# Substitutions at a nanobody's interface with a Vibrio ASCH domain

A tyrosine on a β-strand of the target, an ASCH domain-containing protein from Vibrio, lay amid a varied site: hydrophobic helical residues in one part, acidic and polar groups in another.

Target sequence: MAQFDYKKITKKTKKLIRAAGAQFTVERNGRKRRGYMVMDGVEKGWRDDHLTETETATCICDIEVLQGDVLSFTKLRVEYRVVDSSPEQPNGEPIYWNVSISR

Starting nanobody: QLQLVESGGGLVQPGGSLRLSCEASGFTVSLYIMYWYRQAPGKQRELVAFIIVFDLSYYADSVKGRFTISRDNAKNTVYLQMNSLRPEDTAIYYCAKDDLSPSTPSFYWGKGTPVTVSS

The consequences of each mutation were judged from modelled complexes, so structures and outcomes alike were computed, not measured. Numbering is sequential along each chain and follows no antibody scheme. Every mutation was made in the binder, on the best design so far, called the parent.

## L31M, Y35E and F54V

In CDR1, Leu31 lay against target Asp40, Thr58 and Ile60, with backbone hydrogen bonds to Tyr96 and Asn98, while Tyr35 met target Pro90. Phe54 in CDR2 covered target Leu16, Ile17 and Ile60. Together, L31M, Y35E and F54V were flagged for a large predicted loss of affinity. No reliable complex emerged, and no single mutation could be blamed.

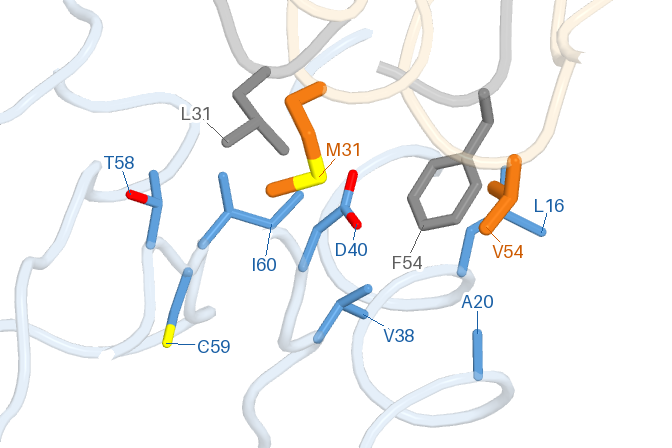
L31M and F54V near target Leu16, Asp40 and Ile60, with old side chains gray, new ones orange and target residues blue. Throughout, dashed lines are the polar contacts of just the one model drawn; some don't hold up in repeat predictions, and the text doesn't count them.

## V53A and L100D

V53A shortened a CDR2 residue touching target Ile60 and Tyr96, and L100D put an acid where CDR3 met target Pro87. Against the parent, the pair was predicted to make a poorer binder. Its placement was too uncertain for contacts to explain why.

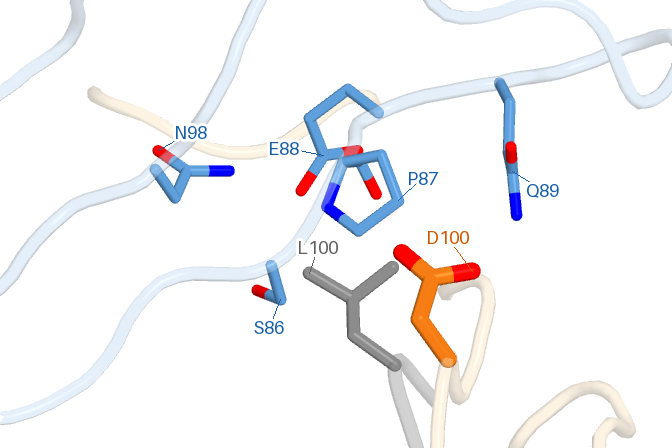
L100D beside target Ser86, Pro87 and Glu88.

## I33V

Ile33 in CDR1 contacted target Glu88, Pro90 and Tyr96, with a backbone hydrogen bond to Glu88. I33V moved predicted binding essentially nowhere, and was not retained. Valine lost the Tyr96 contact but kept the others, suggesting that the extra methyl group mattered little.

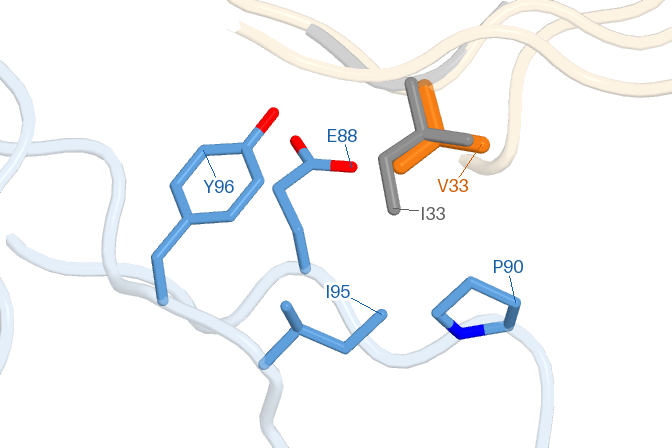
I33V among target Glu88, Pro90 and Tyr96.

## L100D

L100D alone replaced the leucine resting on target Pro87. This mutant was expected to bind less well than the parent, and could not be placed with confidence. In this background, aspartate was enough to cause a loss without V53A.

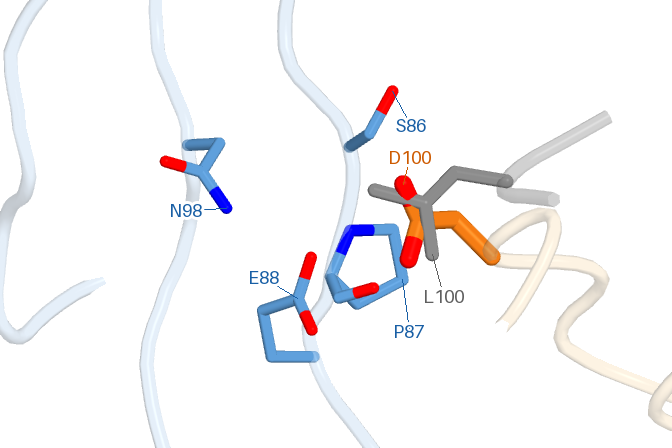
L100D with target Ser86, Pro87, Glu88 and Asn98.

## I33P, I52V and L100D

I33P altered the residue bonded to target Glu88, I52V trimmed a CDR2 contact with target Thr13, and L100D removed the leucine at target Pro87. In this mutant, modelled recognition of the target was far poorer than in the parent. No dependable pose was found. Proline lacks a backbone amide hydrogen and may have broken the Glu88 bond, although its effect was not isolated.

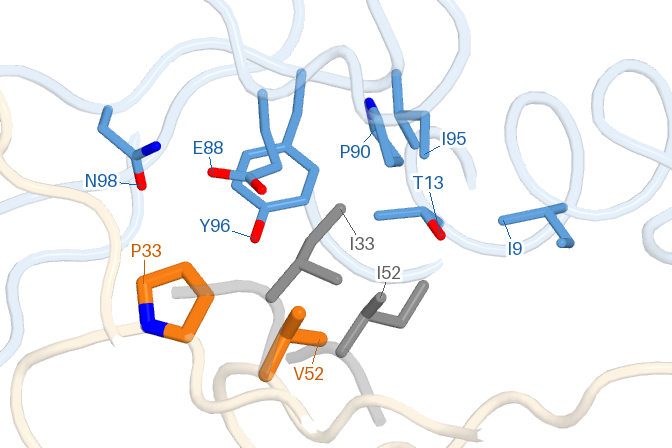
I33P and I52V near target Thr13, Glu88 and Tyr96.

## S30K and I33V

Ser30 in CDR1 only grazed target Asp40, while Ile33 lay against target Glu88, Pro90 and Tyr96. S30K with I33V seemed to enhance predicted affinity, and the mutant became the parent. Lys30 formed a salt bridge with target Asp40, Val33 preserved the isoleucine's contacts, and binder Phe50 reached target Pro90. Because I33V alone had been neutral, the new charge pair was the likelier cause.

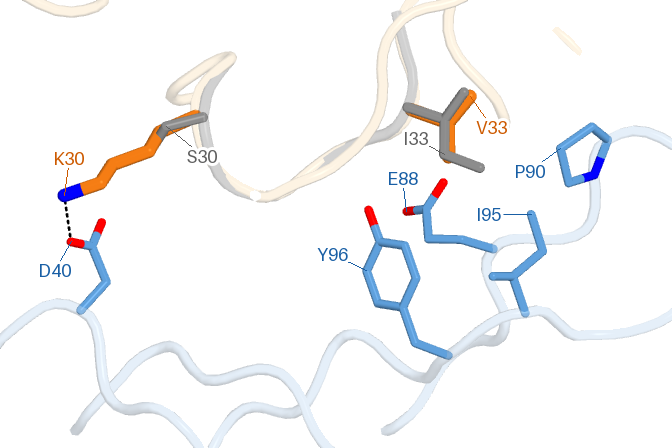
S30K and I33V with target Asp40, Glu88 and Tyr96.

## Y32R

Tyr32 in CDR1 rested on target Asn98. Y32R registered as a predicted gain in affinity and was carried forward. Arginine kept that contact and added a salt bridge to target Glu88. This attraction apparently outweighed any repulsion from binder Asp98, which now lay near the same glutamate.

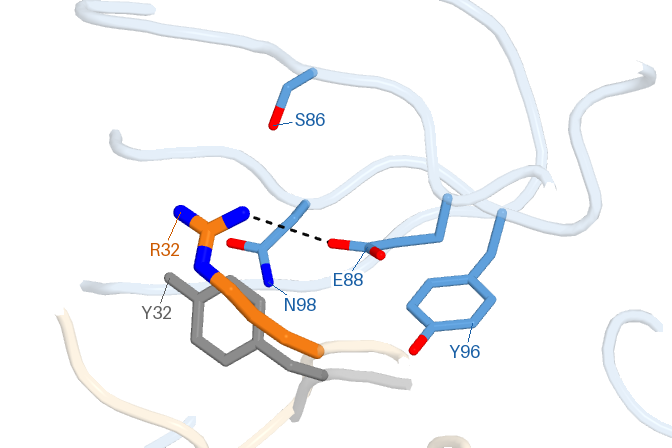
Y32R beside target Glu88 and Asn98.

## V33M, V53I and D98I

Val33 touched target Glu88 and Tyr96, Val53 touched target Ile60 and Tyr96, and Asp98 in CDR3 sat near target Glu88. Relative to the parent, V33M, V53I and D98I were predicted to yield a weaker binder. All three new side chains found additional packing, but the backbone hydrogen bonds from binder position 33 to target Glu88 and from Leu31 to target Asn98 disappeared. Added bulk may have displaced CDR1.

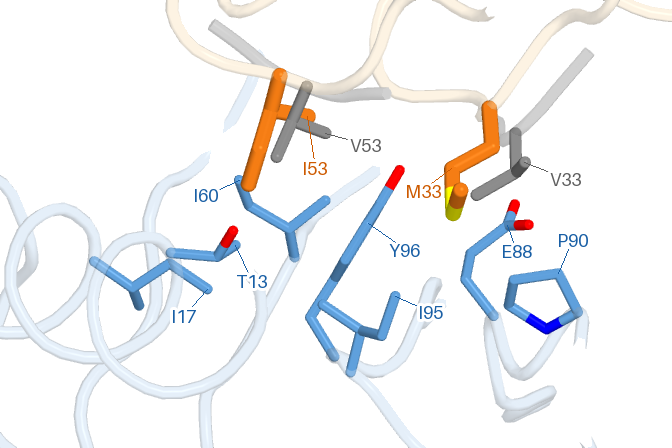
V33M and V53I among target Ile60, Glu88, Ile95 and Tyr96.

## R32K, F54L and D98Y

Arg32 paired with target Glu88, binder Asp98 lay nearby, and Phe54 covered target Leu16, Ile17 and Ile60. R32K, F54L and D98Y pushed computed binding sharply downward. The nanobody shifted: Lys32 held no stable contact, Leu54 and Tyr98 merely brushed the target, and Leu31 lost its backbone hydrogen bonds. Weakening the salt bridge and hydrophobic packing together probably unseated it.

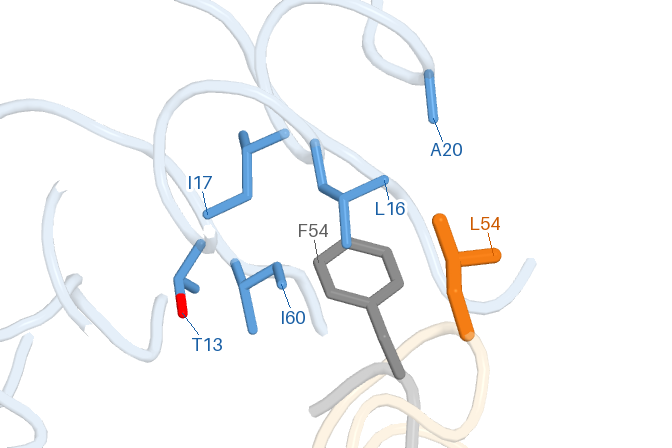
F54L near target Leu16, Ile17, Ala20 and Ile60.

## L31T and F54L

L31T and F54L changed two residues that shared target Ile60, Leu31 also reaching Asp40 and Thr58, and Phe54 reaching Leu16 and Ile17. The mutant was expected to be a far poorer binder than the parent. Thr31 still hydrogen-bonded to target Tyr96 and Asn98 but packed only against Ile60, and Leu54 kept only target Leu16. The smaller side chains presumably buried too little surface.

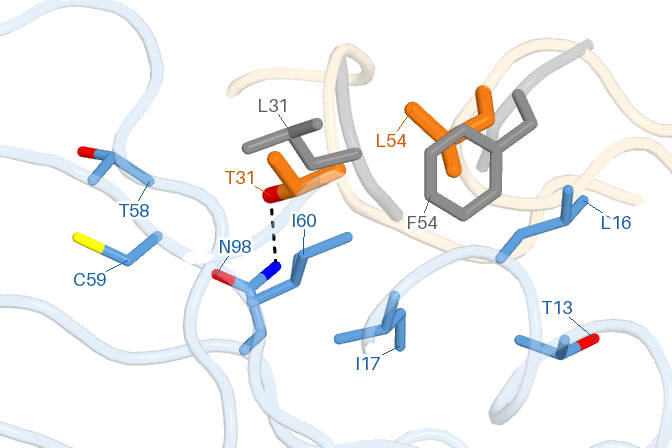
L31T and F54L with target Leu16, Ile17, Thr58 and Ile60.

## K30H, R32G and F50K

K30H and R32G replaced the partners of target Asp40 and Glu88, while F50K replaced a CDR2 ring lying against target Phe4, Tyr6 and Pro90. Predicted recognition was much poorer than in the parent. No trustworthy complex was obtained, but losing both salt bridges and placing a charge among nonpolar rings were plausible causes.

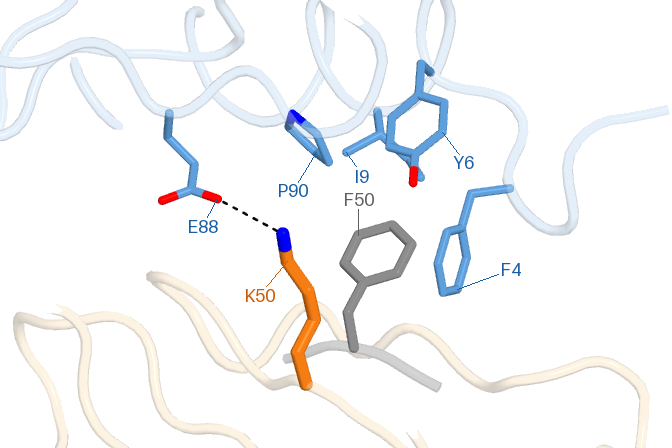
F50K among target Phe4, Tyr6 and Pro90.

## L100D and T104R

In CDR3, Leu100 now only skimmed target Pro87, and Thr104 had no persistent partner. L100D with T104R seemed to leave predicted affinity intact, and the parent stayed. Asp100 settled against target Ser86, while Arg104 remained unengaged. The earlier cost of L100D was absent, perhaps because the leucine had little contact left to lose.

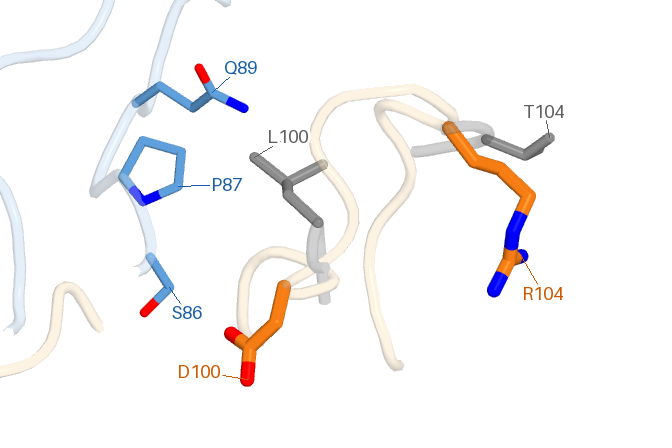
L100D and T104R, shown with target Ser86, Pro87 and Gln89.

## V53A

Val53 lay against target Ile60 and Tyr96. V53A registered as roughly neutral for computed affinity and was not adopted. Alanine gave up Ile60 but gained a backbone hydrogen bond to target Tyr96, while binder Leu31 lost its contact with target Thr58 and its bond to Asn98. These changes may have cancelled.

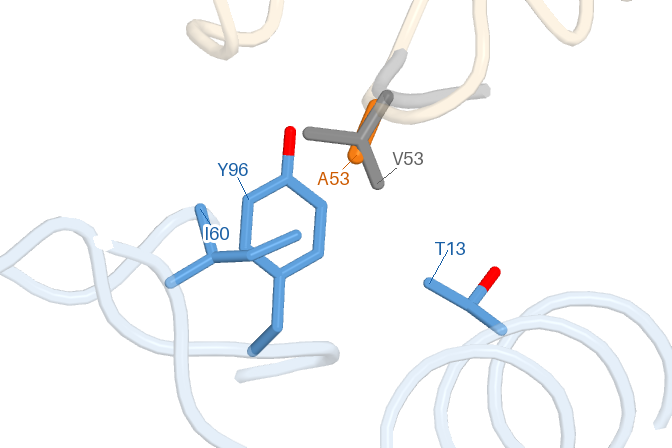
V53A beside target Thr13, Ile60 and Tyr96.

## L31K

Leu31 packed against target Asp40, Thr58 and Ile60 and made backbone bonds to Tyr96 and Asn98. Compared with the parent, L31K was predicted to leave a far poorer binder. Lysine retained only the Asp40 contact, without a salt bridge. Despite the neighbouring acid, this position appeared to need leucine's nonpolar bulk.

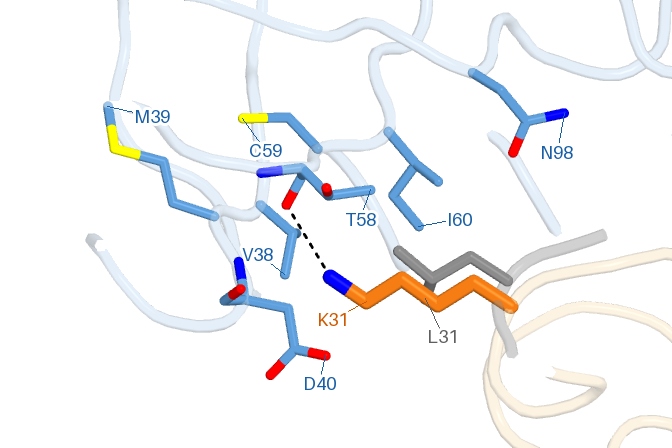
L31K near target Asp40, Thr58 and Ile60.

## I52P, V53A and L100D

Ile52 contacted target Thr13, Val53 met target Ile60 and Tyr96, and Leu100 grazed target Pro87. I52P, V53A and L100D pushed predicted binding upward, and all three were kept.

Pro52 touched target Thr13 and Tyr96, Ala53 made its backbone bond to Tyr96, and Asp100 hydrogen-bonded to target Ser86. Binder Arg32 gained a hydrogen bond to target Asn98, although Leu31 again lost its hold on target Thr58 and Asn98. Proline may have stiffened CDR2 in a shape suited to the tyrosine, but it was never tested alone.

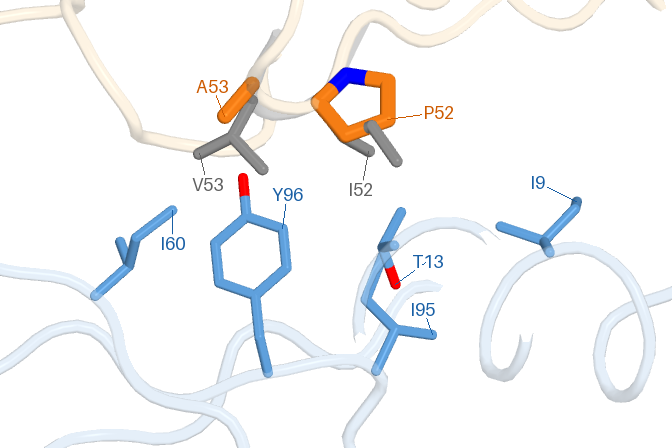
I52P and V53A with target Thr13, Ile60 and Tyr96.

## R32K and Y59F

Arg32 now linked target Glu88 and Asn98, whereas Tyr59 in CDR2 scarcely reached target Phe4. With R32K and Y59F, the nanobody was expected to bind far less well than the parent. Phe59 remained marginal, while Lys32 lost both the salt bridge and the hydrogen bond. R32K was thus the likelier cause: arginine's broad guanidinium group can span two partners more readily than lysine's amine.

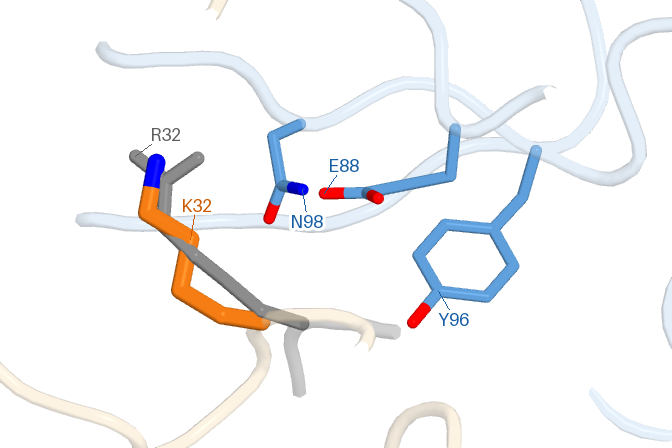
R32K beside target Glu88, Tyr96 and Asn98.

## R32Y and F54L

R32Y restored tyrosine in place of the arginine bonded to target Glu88 and Asn98, and F54L removed the ring covering target Leu16, Ile17 and Ile60. Modelled recognition was far poorer than in the parent, and the binding geometry was uncertain. The result agreed with the earlier benefit of arginine, although the share due to F54L could not be separated.

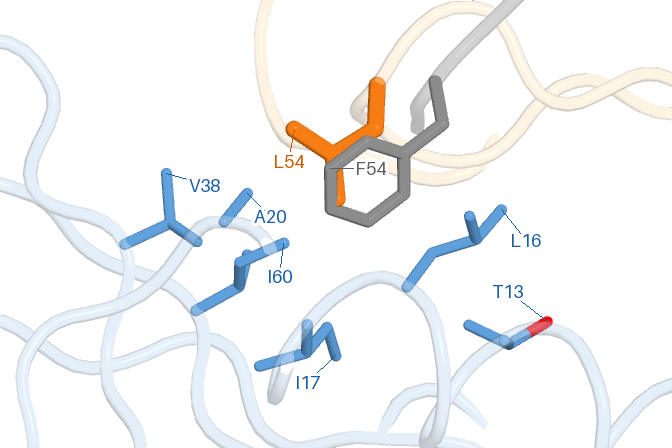
F54L among target Leu16, Ile17 and Ile60.

## The resulting design and the target's preferences

The best design combined S30K, Y32R, I33V, I52P, V53A and L100D. It was predicted to bind far better than the starting nanobody, through a confidently modelled interface.

Final sequence: QLQLVESGGGLVQPGGSLRLSCEASGFTVKLRVMYWYRQAPGKQRELVAFIPAFDLSYYADSVKGRFTISRDNAKNTVYLQMNSLRPEDTAIYYCAKDDDSPSTPSFYWGKGTPVTVSS

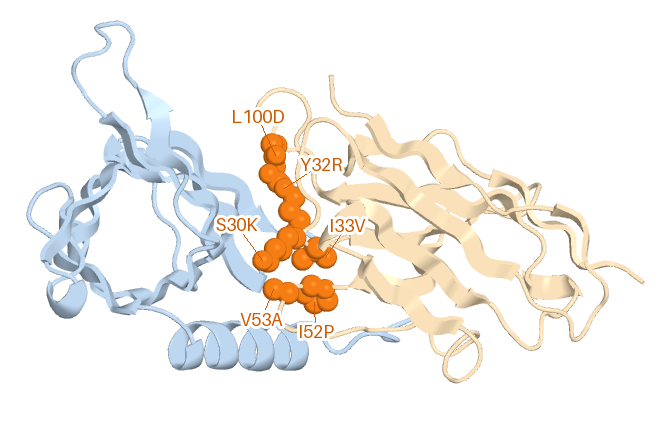
The final complex, with the target pale blue, the binder pale orange and side chains that differ from the start as orange spheres.

The predictions favored a CDR1 that answered both target acids, with lysine at position 30 for Asp40 and arginine at 32 for Glu88 and neighbouring Asn98. Between them, they favored leucine at 31 against target Ile60. Valine or isoleucine at 33 preserved the backbone bond to target Glu88.

In CDR2, they favored compact Pro52 and Ala53 against target Tyr96, in combination with CDR3 Asp100 at target Ser86. That aspartate had been harmful in the starting background. Aromatic rings remained on the hydrophobic patches, Phe54 on target Leu16, Ile17 and Ile60, and Phe50 and Tyr58 on target Phe4 and Ile9.

The clearest mutation to avoid was L31K. Lysine at binder position 32, smaller side chains at 54, proline or methionine at 33, and charges at 35 or 50 also appeared only in mutants predicted to bind worse, although always alongside other mutations.